# Substitutions in a nanobody against prebacteriocin

The target is prebacteriocin from Lacticaseibacillus: MTDKRETLMSMLSKAYANPTIKAEPALRALIETNAKKVDEGDDDKAYVTAVTQLSHDISKYYLIHHAVPEELVAVFNYIKKDVPAADIDAAHYRAQALAAGLIAIPIVWGH

The starting nanobody, numbered sequentially along its chain: DVQLVESGGGLVQPGGSLRLSCAASESISSRKSMAWYRQGPGEQRELVAVIFSSGITMYADSVKGRFTISRDNAKNMVYLLMSNLRPEDTAVYYCNRLLGEPWGQGTQVTVSS

All structures and binding outcomes here are computed predictions, not measurements.

## L98D and L99I

Is the L98D/L99I variant worse at binding than the starting design?

Prediction: Yes, worse. In the starting CDR3, L98 packs against target K36 and hydrogen-bonds to it through the backbone, while L99 touches target T33 and K36. The variant has no reliable pose, so lost nonpolar packing is only a possible cause. The starting design remains the current lead.

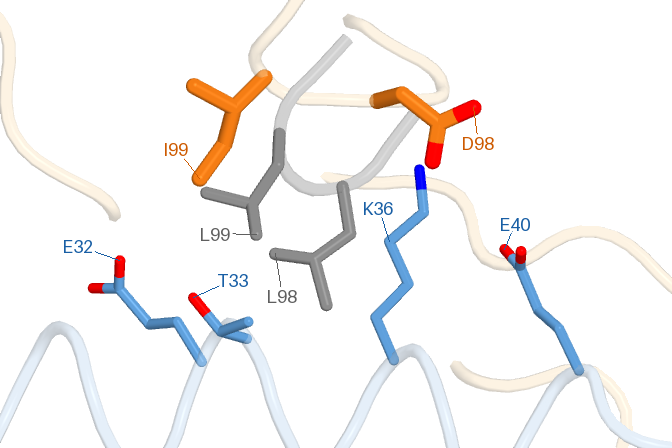
L98D and L99I overlaid on the earlier pose, with old side chains gray, new ones orange, and target E32, T33, K36 and E40 blue. Each close-up shows one of several predicted models, with close polar atoms joined by dashes; some don't hold up in repeat predictions, and the text doesn't count them.

## K32R and L98P

What happens to binding in the K32R/L98P variant?

Prediction: It likely goes down. Binder K32 in CDR1 only grazes target E40, and arginine keeps its charge. Proline restricts the backbone and lacks an amide hydrogen, which might disturb the bond to target K36, though the new contacts are uncertain.

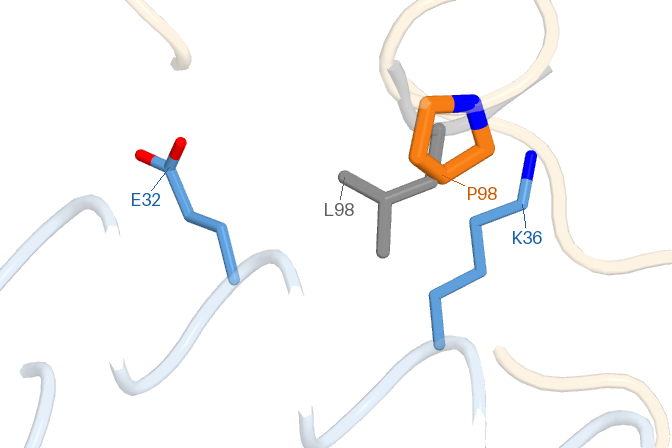
L98P overlaid on the earlier pose, beside target E32 and K36.

## S53Y and L98I

Rank S53Y/L98I against the current lead: which binds more strongly?

Prediction: The current lead does. Binder S53 in CDR2 makes several hydrogen bonds with target D39. A bulky tyrosine may not fit there, and isoleucine may sit differently against target K36, but the variant cannot be placed well enough to tell.

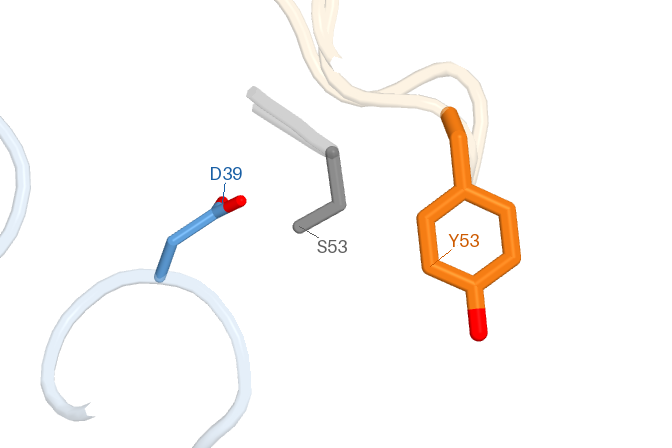
S53Y beside target D39.

## F52M and S53F

Does the F52M/S53F variant bind more tightly than the current lead?

Prediction: No, less tightly. Binder F52 in CDR2 rests on target M9, A35 and D39. Methionine gives up that flat ring, while phenylalanine at 53 removes a hydroxyl suited to target D39. With no dependable pose, either could be responsible.

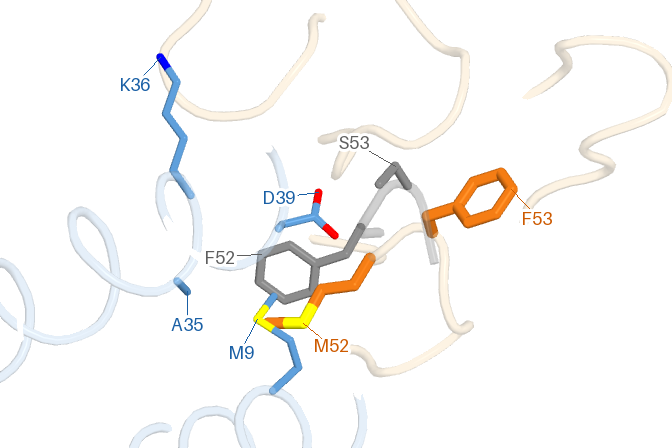
F52M and S53F with target M9, A35, K36 and D39.

## K32N and L98Y

Is K32N/L98Y deleterious to binding?

Prediction: Yes, deleterious. Asparagine removes a positive charge near target E40, and tyrosine replaces the leucine on target K36 with a hydroxyl-tipped ring. The modelled complex is too uncertain to explain the loss.

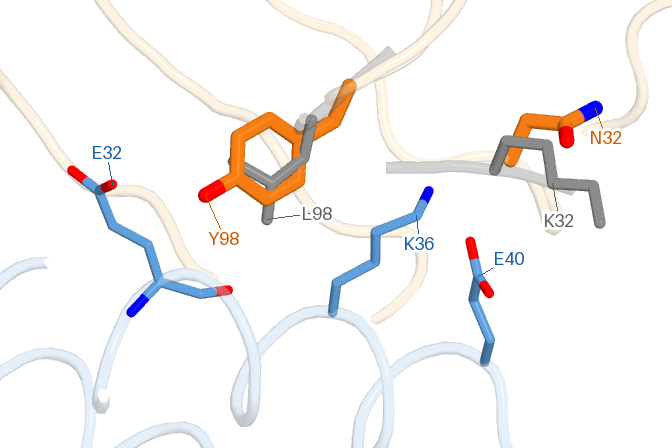
L98Y and K32N with target E32, K36 and E40.

## S53R and T57K

What is the call on S53R/T57K: keep, cut, or indifferent?

Prediction: Keep; binding improves, and this becomes the current lead. Binder R53 retains the backbone hydrogen bond to target D39, bonds to the backbones of D39 and G41, packs against D39 and E40, and forms a salt bridge with D42. Binder K57, also in CDR2, simply preserves the backbone bond to target S13, while framework D61 loses its salt bridge to target K22. A long, positive side chain on this acidic patch plausibly explains the gain, although neither substitution is tested alone.

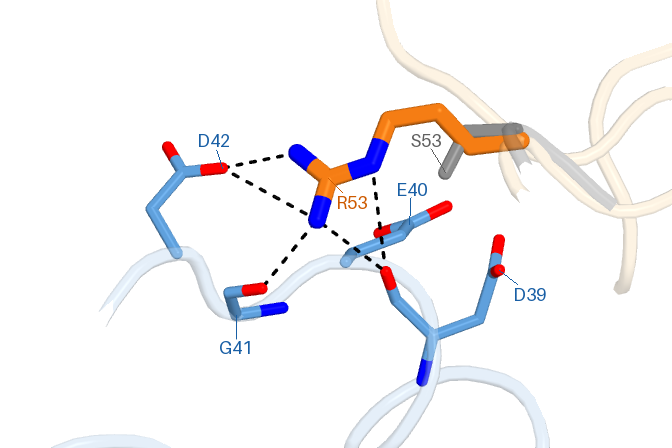
S53R with target D39, E40, G41 and D42.

## R53S and M58F

Is the R53S/M58F variant worse at binding than the current lead?

Prediction: Yes, far worse. Serine cannot replace arginine's salt bridge to target D42. Binder M58 in CDR2 lies against target S13 and Y16, but no trustworthy pose shows what phenylalanine does in this variant.

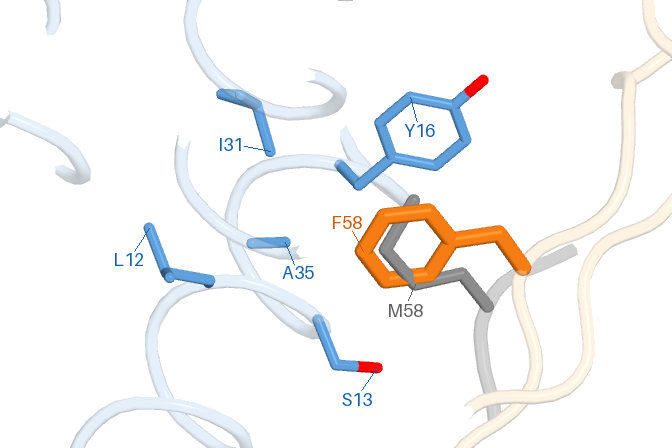
M58F with target L12, S13, Y16, I31 and A35.

## F52M and K57L

What happens to binding in the F52M/K57L variant?

Prediction: It likely drops sharply, and the placement becomes uncertain. Binder K57 holds target S13 through its backbone, which leucine could also do. Suspicion therefore falls on losing the ring against target M9 and A35, though F52M is again not isolated.

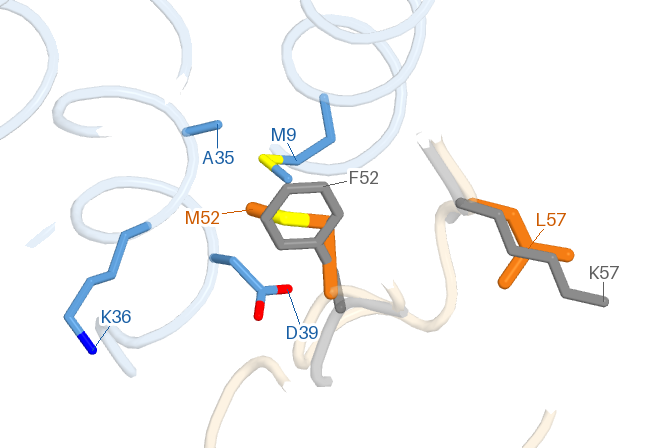
F52M and K57L overlaid on the earlier pose, with target M9, A35, K36 and D39.

## M58F and L99K

Rank M58F/L99K against the current lead: which binds more strongly?

Prediction: The variant appears stronger and becomes the current lead. Binder F58 keeps methionine's contacts with target S13 and Y16 and extends to I31, E32 and A35. Binder L99 touches only target E32 in the outgoing lead, whereas K99 packs against E32 and T33 and forms a salt bridge with E32.

Elsewhere, binder I56 gains contact with target S13, binder Y59 gains a backbone bond to target K22, and binder R53 nears the like-charged target R5. Framework L47 leaves target Y16, and binder K57 loses its bond to target S13. Fuller packing and charge pairing may both help, which suggests that R53S contributes to the earlier loss with M58F.

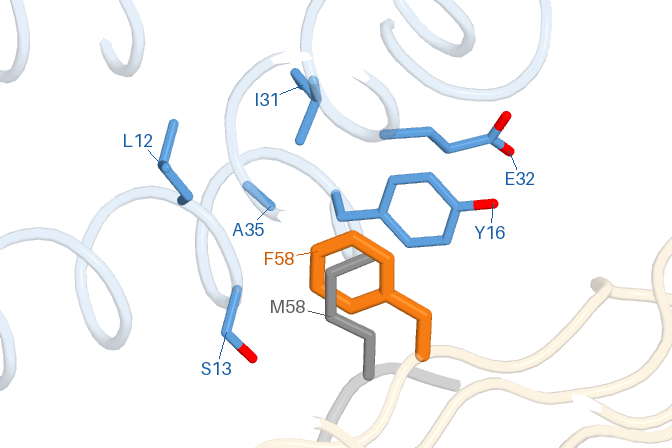
M58F with target L12, S13, Y16, I31, E32 and A35.

## R53V and K99G

Does the R53V/K99G variant bind more tightly than the current lead?

Prediction: No, far less tightly. Valine keeps the backbone bond and packing at target D39 but no longer reaches E40, G41 or D42. Glycine makes no lasting contact. Losing the salt bridges to both target D42 and E32 probably accounts for much of the drop.

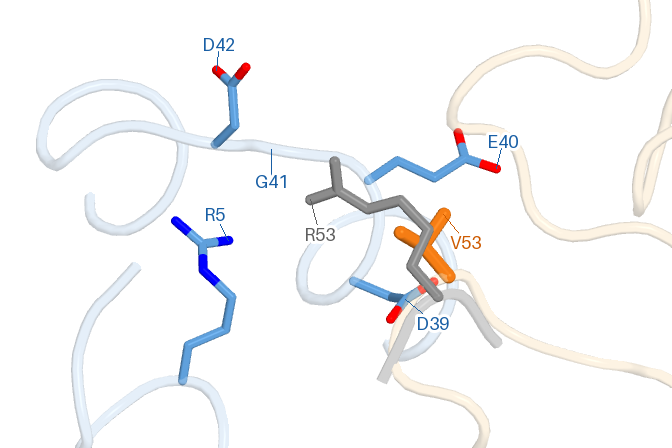
R53V with target R5, D39, E40, G41 and D42.

## K32Y and I56M

Is K32Y/I56M deleterious to binding?

Prediction: Yes, severely. Binder I56 in CDR2 sits against target M9 and S13, where a longer, more flexible methionine may fit poorly. Tyrosine also removes a charge near target E40. Without a credible pose, the cause stays open.

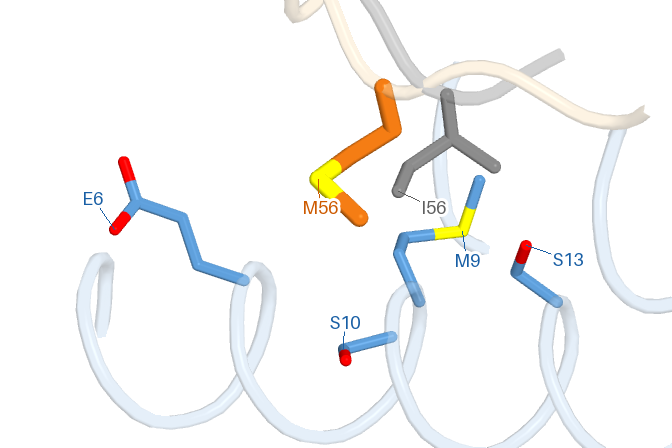
I56M with target E6, M9, S10 and S13.

## R53T and K99G

What is the call on R53T/K99G: keep, cut, or indifferent?

Prediction: Cut; binding worsens greatly. The new contacts are unresolved, but neither threonine nor glycine can supply the positive charges that pair with target D42 and E32.

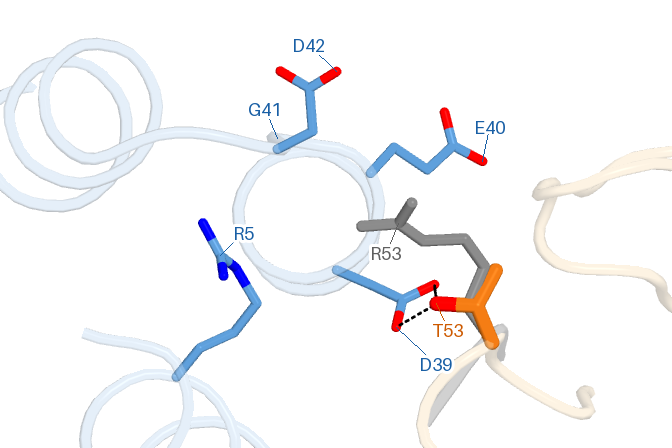
R53T with target R5, D39, E40, G41 and D42.

## S33N

Is the S33N variant worse at binding than the current lead?

Prediction: Yes, far worse. Binder S33 in CDR1 hydrogen-bonds to target E40 through both backbone and side chain. Asparagine is also polar, yet this substitution alone leaves no convincing pose, suggesting that the site needs serine's small size or hydroxyl geometry.

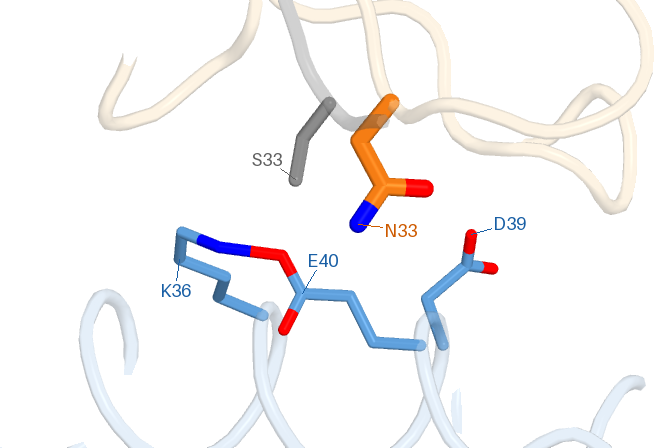
S33N with target K36, D39 and E40.

## R31I and R53T

What happens to binding in the R31I/R53T variant?

Prediction: It likely goes down. Binder R31 in CDR1 only brushes target E40, and isoleucine makes no steady contact. Binder T53 hydrogen-bonds to target D39 but gives up the bridge to D42. Binder K32 now engages target E40, while binder I56 and F58 lose contact with target S13 and E32, respectively. The loss is milder than with R53T/K99G, hinting that binder K99 matters.

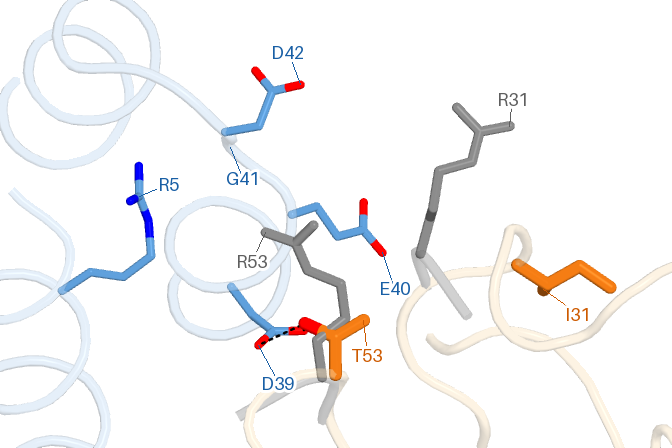
R53T and R31I with target R5, D39, E40, G41 and D42.

## L98F

Rank L98F against the current lead: which binds more strongly?

Prediction: The variant appears stronger and becomes the current lead. Leucine touches only target K36, whereas phenylalanine spans E32 and K36. Binder K99 also gains contact with target K36, and binder R53 is no longer close to target R5. The ring probably covers more of the nonpolar stems of target E32 and K36. The earlier loss with tyrosine could reflect its hydroxyl, the accompanying K32N or the different lead.

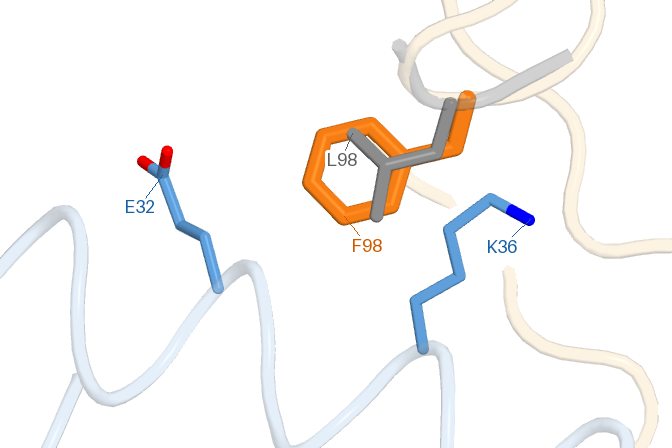
L98F with target E32 and K36.

## K32H and I56V

Does the K32H/I56V variant bind more tightly than the current lead?

Prediction: No, about as tightly, so the lead is unchanged. Histidine, like lysine, only skims target E40. Valine keeps contact with target M9 but loses S13, suggesting that a compact, branched side chain on M9 is enough.

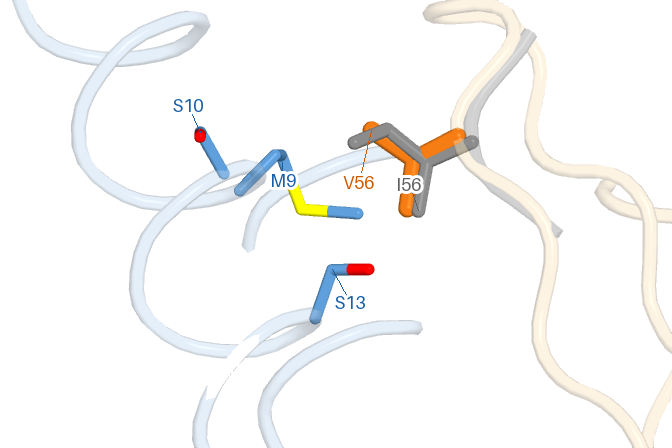
I56V with target M9, S10 and S13.

## F98L and K99G

Is F98L/K99G deleterious to binding?

Prediction: Yes, strongly. Leucine packs against target K36 and regains a backbone bond to it, but misses E32. Glycine loses lysine's salt bridge and its packing on target E32, T33 and K36. Binder R31 gains a salt bridge to target D42 and framework L47 meets target E32, apparently without making up for the reduced CDR3 contact.

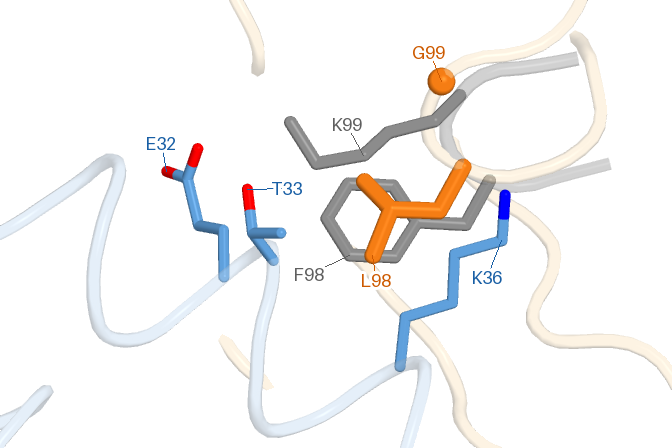
F98L and K99G with target E32, T33 and K36.

## What this target wants from a binder

The best design carries S53R, T57K, M58F, L98F and L99K. Its interface is confidently modelled, and it is predicted to bind far better than the start.

Its sequence: DVQLVESGGGLVQPGGSLRLSCAASESISSRKSMAWYRQGPGEQRELVAVIFRSGIKFYADSVKGRFTISRDNAKNMVYLLMSNLRPEDTAVYYCNRFKGEPWGQGTQVTVSS

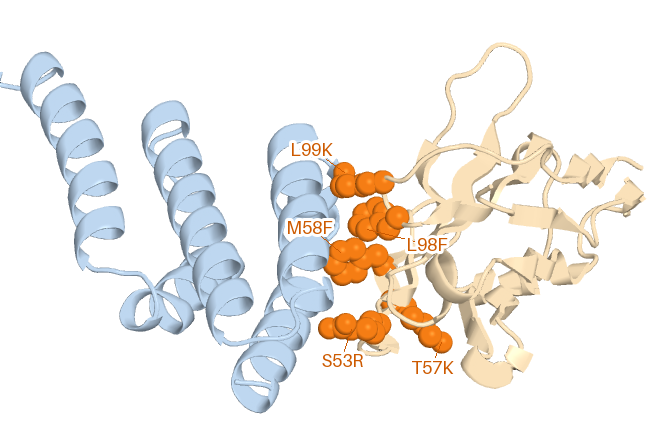
The final complex, with the target pale blue, the binder pale orange and side chains that differ from the start as orange spheres.

The predictions favor long, positive side chains at two acidic sites: binder R53 at target D39 to D42, and binder K99 at target E32. They favor phenylalanine against the helices, with binder F52 on target M9 and A35, binder F58 among target S13, Y16, I31, E32 and A35, and binder F98 across target E32 and K36.

Small, polar binder residues S33 and S54 hydrogen-bond to target E40 and D39, respectively, and isoleucine or valine at binder position 56 covers target M9. Binder Y59 and D61 hold target K22 through a backbone bond and a salt bridge. Binder K57 is carried along with no demonstrated benefit of its own.

The predictions disfavor asparagine at binder position 33. On the less direct evidence of paired substitutions, they also disfavor short or aromatic residues at 53, glycine at 99, methionine at 52 or 56, and aspartate, proline, isoleucine or tyrosine at 98.